# Reading a minibinder interface, one mutation at a time

The surface this binder covers on UPF0235 protein F4Y98_03630 is mostly strands and loops. It is rich in arginines and glutamates, interspersed with prolines and small polar side chains. The binder, a helical protein of 87 residues, meets it mainly with its second, third and fourth helices.

Target sequence: MPTARITVQVTPRASHEEILGFEEDALRVRVTAPPARDRANRALERLLARRLDLRPSAVQVVSGQTVRRKVVEIEGLEEAEVRSRLGGDSG

Starting binder: SMTERILRRIARRVLRELGLDAERDFSAEIREFRDYFEEAESLEEKEDVAVDNVNYIVERKFGVKMTLELRLEIDRLAERAAREILQ

Computed backbone of the complex, before any changes:
Amino acid sequence: MPTARITVQVTPRASHEEILGFEEDALRVRVTAPPARDRANRALERLLARRLDLRPSAVQVVSGQTVRRKVVEIEGLEEAEVRSRLGGDSG
Amino acid sequence: SMTERILRRIARRVLRELGLDAERDFSAEIREFRDYFEEAESLEEKEDVAVDNVNYIVERKFGVKMTLELRLEIDRLAERAAREILQ
Repeated sequence: MPTARITVQVTPRASHEEILGFEEDALRVRVTAPPARDRANRALERLLARRLDLRPSAVQVVSGQTVRRKVVEIEGLEEAEVRSRLGGDSG
Repeated sequence: SMTERILRRIARRVLRELGLDAERDFSAEIREFRDYFEEAESLEEKEDVAVDNVNYIVERKFGVKMTLELRLEIDRLAERAAREILQ
């Protein structure tokens, strides 16, 4: 089963959830959850799982639990596919 | 409080650099992040909370649309301001 790892930079307490795209090799994501460590991490995991059409348990924050720049592991997709789906959308 | 003064100082510097009104009252937005800042254990974590607070103020108080380019500029300015003020 393929797995992928991507770097994500998260902004908490945003007005709405949004995936902004990749910049400087990090996916920029906004979540509405407060900056409390667990809440922002769980919101990020749920948002990415929904966007990638994966079950929630397939997406986990594996590094950077307490800081904005995190590493997320995704089971079920290769990294190229993850990057295409999250960063390749047309307007 | 001292934390609120620190966070306000960081926010005002960034707002001025963005051409936004740094003299507006955003005390409520500062208070939203006070406890998170005080609970942060490392300098890096404190800097992150300050950067998040600036993003919150720009979006919620000034109603600015958060494009990728603006977010990157805010992050750079806020990180610099936080490092200089928290040293």

Every structure and outcome here is computed, not measured in an assay. Each variant carries one mutation in the binder and is compared with the template, the best design up to that point.

## 1. Leucine 72 to histidine

Is the leucine 72 to histidine variant predicted to enhance binding? No, predicted binding drops sharply. Leu72, on helix 4, rests against the target's Glu23, whereas the histidine variant cannot be placed on the target with confidence. A rigid, polar ring may fit this spot poorly. The template keeps leucine.

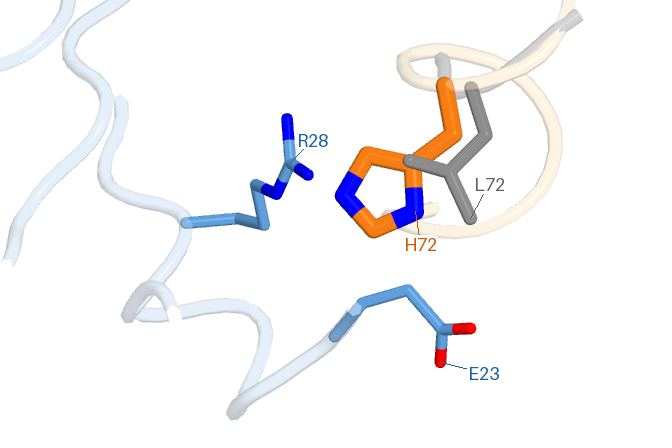
Leucine 72 to histidine, overlaid on the template's pose near the target's Glu23 and Arg28, with the old side chain gray, the new one orange and target residues blue. In every panel, a dashed line is a polar contact in that particular model; only those that persist from model to model count as bonds in the text.

## 2. Arginine 76 to histidine

What's arginine 76 to histidine likely to do to binding? Likely enhance it. Arg76, on helix 4, forms a salt bridge with the target's Glu24, which the shorter histidine only grazes. Giving up a charge pair would not normally help, so the contacts leave the gain unexplained. His76 joins the template.

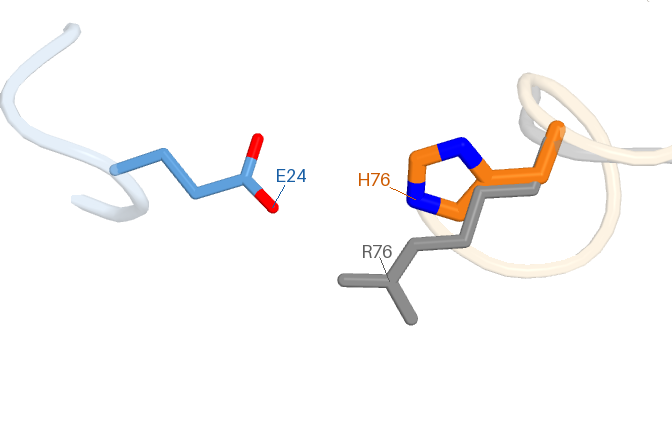
Arginine 76 to histidine, beside the target's Glu24.

## 3. Glutamate 59 to valine

Is glutamate 59 to valine likely to be harmful to binding? Yes, likely very harmful. From helix 3, Glu59 hydrogen-bonds to both the backbone and side chain of the target's Ser15 and pairs with its Arg30. Valine can make none of these bonds, which may be why no reliable complex emerges. Glutamate stays.

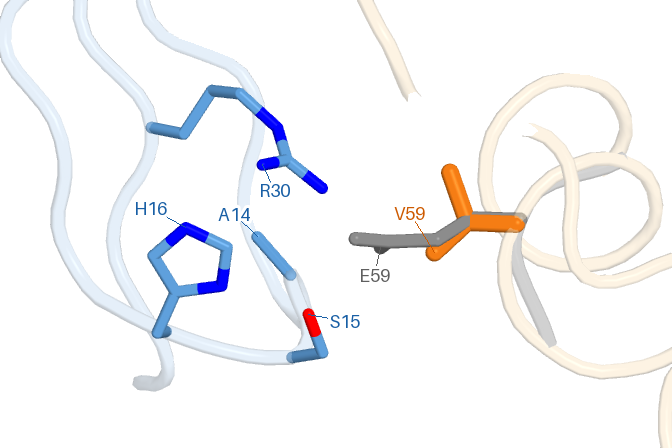
Glutamate 59 to valine, overlaid on the template's pose near the target's Ser15 and Arg30.

## 4. Aspartate 75 to glutamate

Does aspartate 75 to glutamate hurt predicted binding? Yes, badly. Asp75, on helix 4, hydrogen-bonds to the target's Gln9 and pairs with its Arg68. Glutamate keeps both and adds a salt bridge to the target's Arg28. Meanwhile, Arg68 loses its bridge to the binder's Asp52 and gains one to Asp48. The extra length may disturb this charge network, though the contacts hardly explain so large a loss. Aspartate stays.

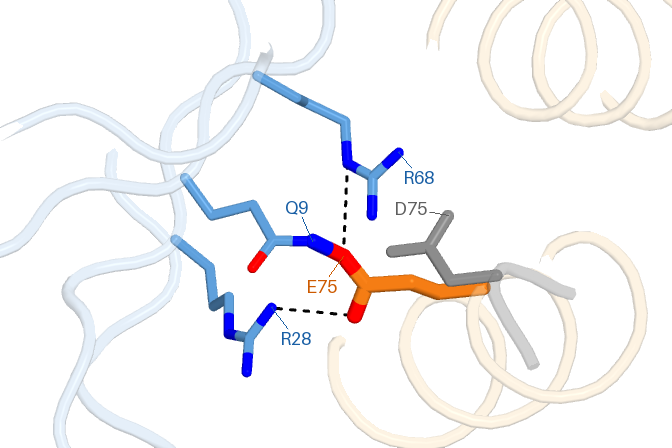
Aspartate 75 to glutamate, among the target's Gln9, Arg28 and Arg68.

## 5. Glutamate 44 to phenylalanine

Is the glutamate 44 to phenylalanine variant expected to enhance binding? No, it is expected to reduce it greatly. Glu44, on helix 3, leans on the target's Val67. A hydrophobic ring might seem a natural partner for valine, yet the variant has no dependable docked arrangement, and that lone contact does not tell us why. The mutation is dropped.

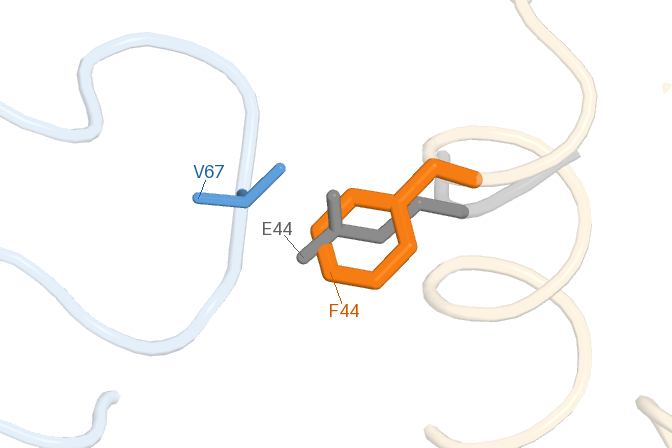
Glutamate 44 to phenylalanine, next to the target's Val67.

## 6. Phenylalanine 33 to histidine

What's phenylalanine 33 to histidine likely to do to binding? Likely diminish it severely. Phe33, on helix 2, lies against the target's Arg13 and Pro35, both good partners for an aromatic face. With histidine, the binder's position becomes uncertain, suggesting that a smaller, more polar ring is a poor substitute. Phenylalanine remains.

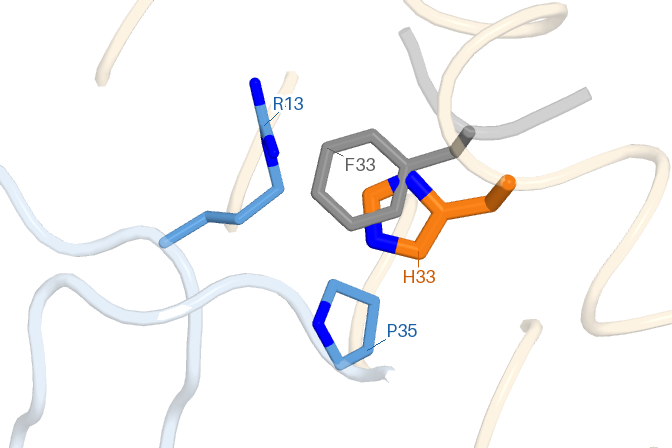
Phenylalanine 33 to histidine, with the target's Arg13 and Pro35.

## 7. Arginine 71 to histidine

Is arginine 71 to histidine likely to be harmful to binding? No, likely very beneficial. Arg71, on helix 4, hydrogen-bonds to the target's Thr11 and touches its Leu20 and Arg30, but puts positive charge near both Arg30 and the target's Arg68. Histidine, usually neutral, keeps those contacts, settles against Thr11 and adds a hydrogen bond to Arg30. Trading repulsion for a bond probably drives the gain.

Elsewhere, the binder's Arg60 gains a hydrogen bond to the backbone of the target's Arg13, and Leu72 now meets the target's Arg28. The template now carries His71 and His76.

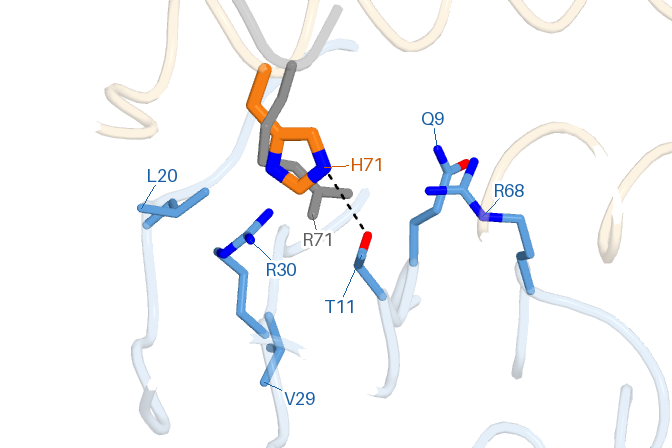
Arginine 71 to histidine, among the target's Thr11, Leu20, Arg30 and Arg68.

## 8. Valine 51 to isoleucine

Does valine 51 to isoleucine hurt predicted binding? No, it is essentially unchanged. Either side chain on helix 3 rests against the target's Arg68, so the extra carbon appears to add little. The binder's Glu79 loses a salt bridge to that arginine without evident cost. Valine stays.

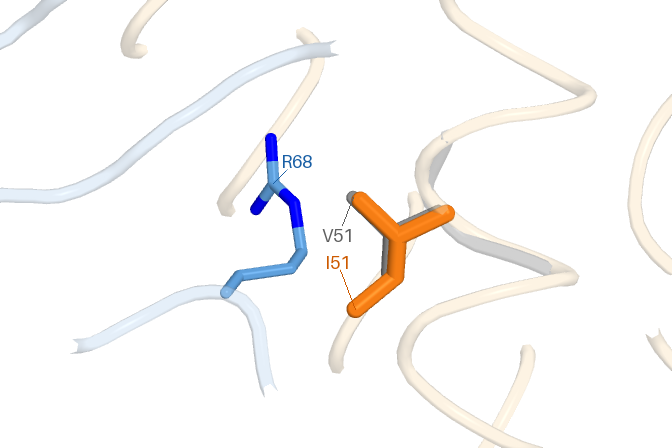
Valine 51 to isoleucine, against the target's Arg68.

## 9. Glutamate 45 to asparagine

Is the glutamate 45 to asparagine variant predicted to enhance binding? No, it reduces predicted binding. Glu45, on helix 3, touches and hydrogen-bonds to the target's Thr66, while asparagine only brushes Thr66 and neighboring Val67. The binder's Asp48 and Asp52 also lose packing against the target's Val67 and Arg68, respectively, so the contact with this loop may loosen. Glutamate is retained.

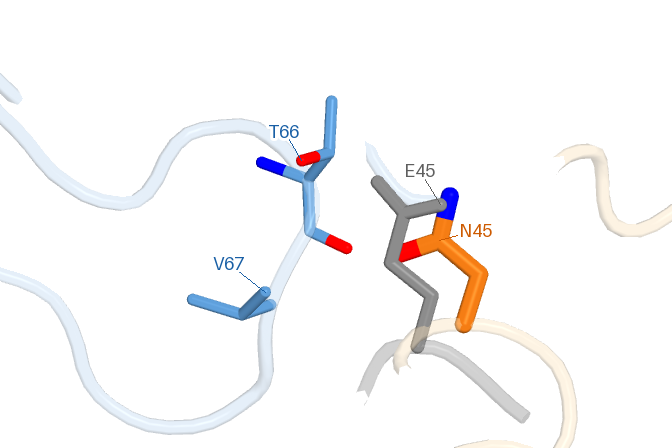
Glutamate 45 to asparagine, near the target's Thr66 and Val67.

## 10. Aspartate 52 to glutamine

What's aspartate 52 to glutamine likely to do to binding? Likely diminish it. Asp52, on helix 3, sits against the target's Pro12 and Arg68 and forms a salt bridge with the latter. Neutral glutamine keeps the packing but loses the bridge. The binder's Asp48 picks up a bridge to Arg68, apparently without making up the difference. Aspartate stays.

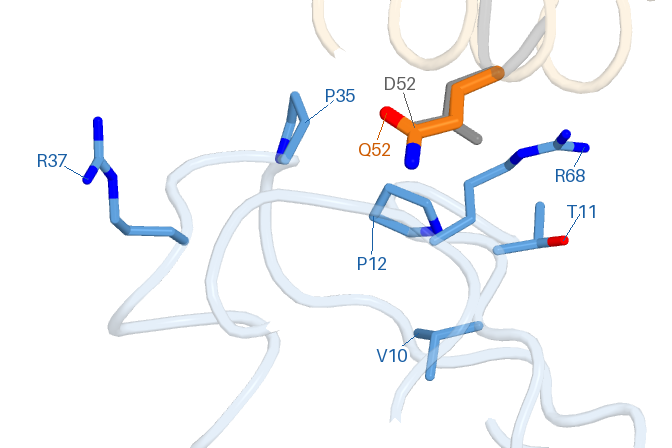
Aspartate 52 to glutamine, with the target's Pro12 and Arg68.

## 11. Glutamate 45 to alanine

Is glutamate 45 to alanine likely to be harmful to binding? No, likely neutral. Like asparagine, alanine gives up the hydrogen bond to the target's Thr66 and scarcely reaches Thr66 or Val67. That bond therefore looks dispensable, and its loss alone cannot explain the asparagine result. The template is unchanged.

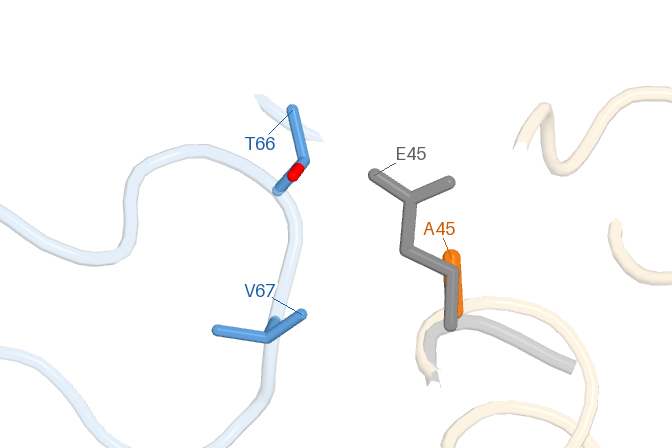
Glutamate 45 to alanine, near the target's Thr66 and Val67.

## 12. Glutamate 59 to tyrosine

Does glutamate 59 to tyrosine hurt predicted binding? Yes, it does. Tyrosine still touches the target's Ser15, but loses the hydrogen bonds to it and the salt bridge to the target's Arg30. The binder's Asn55 gains a bond to Arg30, while Arg60 loses its bond to the target's backbone. A hydroxyl-bearing ring seems unable to replace the carboxylate, so Glu59 remains.

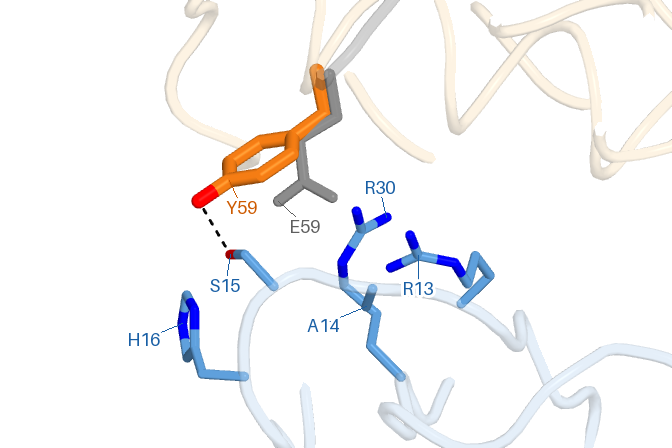
Glutamate 59 to tyrosine, by the target's Ser15 and Arg30.

## 13. Glutamate 45 to aspartate

Is the glutamate 45 to aspartate variant expected to enhance binding? No, it is expected to reduce it sharply. Aspartate keeps the charge but only skims the target's Thr66 and Val67, and the binder's Leu72 loses contact with the target's Arg28. Since alanine is tolerated, lost reach cannot be the whole story. Aspartate and asparagine both favor helices less than glutamate or alanine do, which may matter here. Glutamate stays.

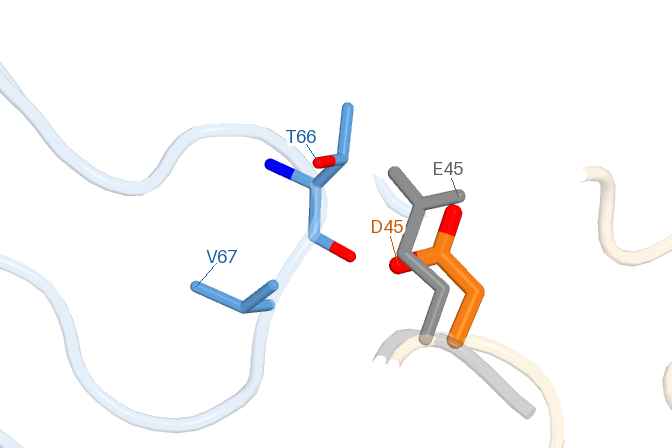
Glutamate 45 to aspartate, near the target's Thr66 and Val67.

## 14. Arginine 60 to leucine

What's arginine 60 to leucine likely to do to binding? Likely nothing. Arg60, on helix 3, touches the target's Ser15 and hydrogen-bonds to the backbone of its Arg13. Leucine keeps only the Ser15 contact, suggesting that the bond contributes little. The template keeps arginine.

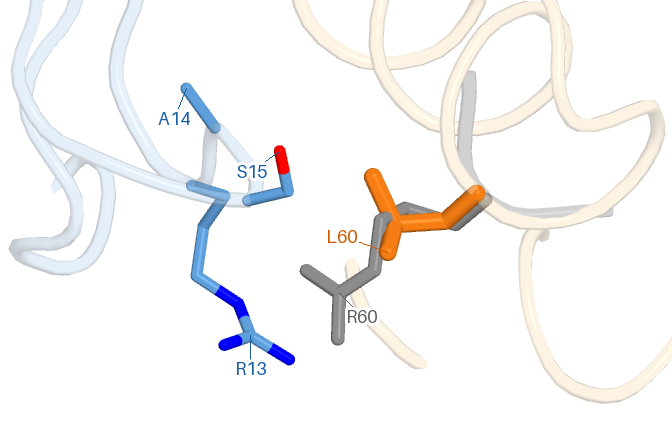
Arginine 60 to leucine, beside the target's Arg13 and Ser15.

## 15. Aspartate 52 to tryptophan

Is aspartate 52 to tryptophan likely to be harmful to binding? No, likely neutral. Tryptophan gives up the salt bridge to the target's Arg68, but spreads across its Thr11, Pro12, Pro35, Val67 and Arg68 and hydrogen-bonds to the backbone of its Val10. The binder's Asp48 again pairs with Arg68. Broader packing, which glutamine lacks, plausibly offsets the lost charge. With no net gain, aspartate stays.

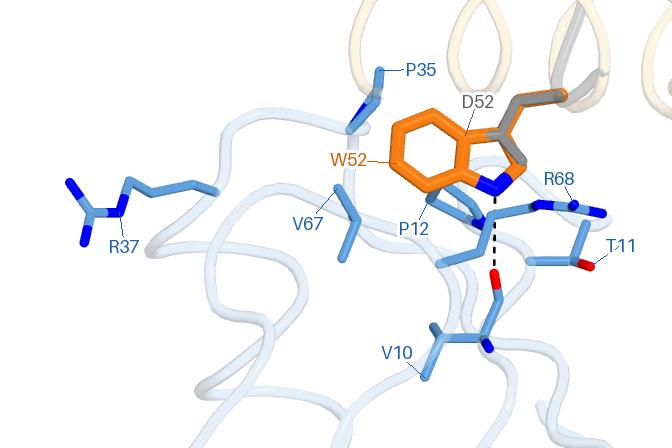
Aspartate 52 to tryptophan, among the target's Val10, Thr11, Pro12, Pro35, Val67 and Arg68.

## 16. Glutamate 59 to leucine

Does glutamate 59 to leucine hurt predicted binding? Yes, it weakens it. Leucine touches the target's Ala14 in place of bonding to its Ser15 and Arg30. The binder's Arg60 and His71 also lose hydrogen bonds, to the target's Arg13 and Thr11 respectively. As with valine and tyrosine, the missing carboxylate is the probable cause. Glutamate is kept.

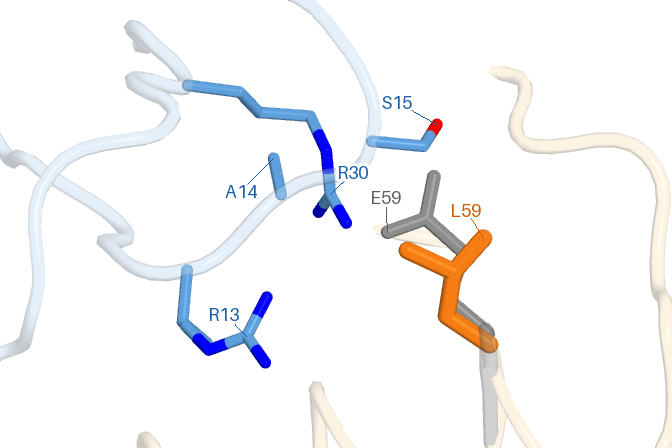
Glutamate 59 to leucine, near the target's Ala14, Ser15 and Arg30.

## 17. Aspartate 48 to serine

Is the aspartate 48 to serine variant predicted to enhance binding? No, predicted binding is about the same. From helix 3, both side chains touch the target's Val67 and Arg68 and hydrogen-bond to the backbone of Arg68. A small polar group seems sufficient, charged or not. The template keeps aspartate.

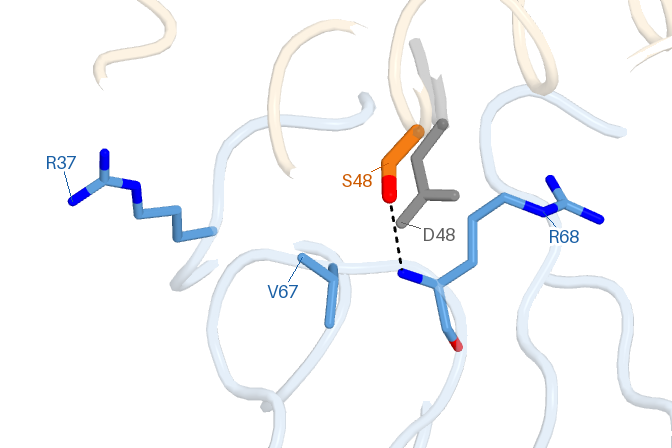
Aspartate 48 to serine, against the target's Val67 and Arg68.

## 18. Aspartate 75 to lysine

What's aspartate 75 to lysine likely to do to binding? Likely diminish it drastically. In this template, Asp75 hydrogen-bonds to the target's Gln9 and pairs with both its Arg28 and Arg68. Lysine yields no trustworthy complex, probably because it brings a long, positive side chain between two arginines. Aspartate remains.

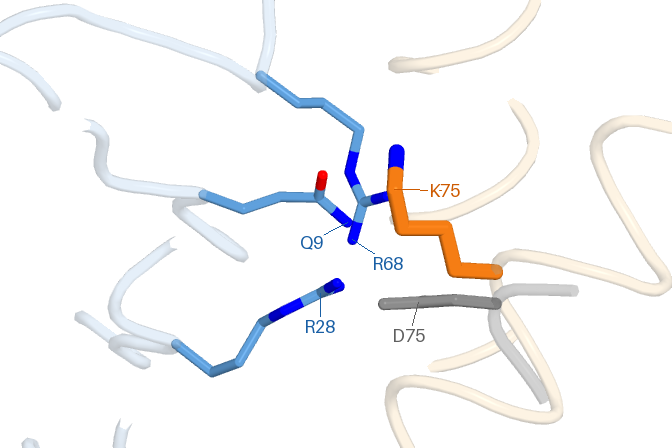
Aspartate 75 to lysine, overlaid on the template's pose among the target's Gln9, Arg28 and Arg68.

## 19. Leucine 72 to valine

Is leucine 72 to valine likely to be harmful to binding? No, likely beneficial. Valine preserves leucine's contacts with the target's Glu23 and Arg28, while the binder's Leu68 gains contacts with the target's Gly21 and Glu23. A smaller nonpolar side chain may let helix 4 sit more snugly, consistent with the poor showing of histidine here. Val72 enters the template.

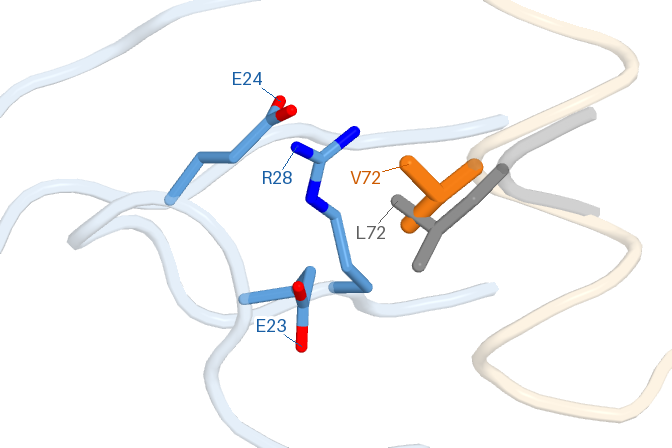
Leucine 72 to valine, with the target's Glu23 and Arg28.

## The best design and what the target asks of it

The best design carries three mutations, all on helix 4: arginine 71 to histidine, leucine 72 to valine and arginine 76 to histidine. Its interface is confidently modelled, and its predicted binding is far better than that of the starting binder.

Final binder: SMTERILRRIARRVLRELGLDAERDFSAEIREFRDYFEEAESLEEKEDVAVDNVNYIVERKFGVKMTLELHVEIDHLAERAAREILQ

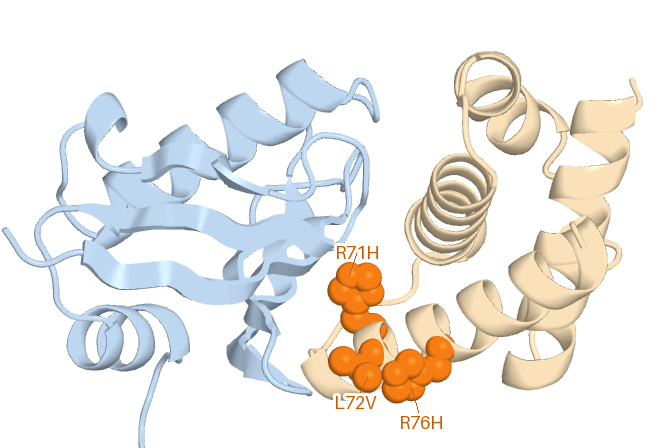
The whole final complex, with the target pale blue, the binder pale orange and the side chains that differ from the start as orange spheres.

The predictions favor well-placed acids facing the target's arginines. The binder's Glu59 ties the target's Ser15 to its Arg30, and Asp75 serves the target's Gln9, Arg28 and Arg68, where even glutamate is a poor substitute. Binder position 52 prefers aspartate's salt bridge or tryptophan's broad packing, and position 33 favors phenylalanine against the target's Arg13 and Pro35.

On helix 4, the predictions favor histidine at 71, bonding without repelling nearby arginines, and compact, nonpolar valine at 72. They also favor histidine at 76, which hydrogen-bonds to the target's Glu24 in the final model, though the reason for its advantage is unclear. Binder positions 48, 51 and 60 tolerate the substitutions tried.

The changes to avoid, by these predictions, are positive charge at binder positions 71 or 75, loss of the carboxylate at 59, histidine at 33 or 72, phenylalanine at 44, glutamine at 52, and aspartate or asparagine at 45.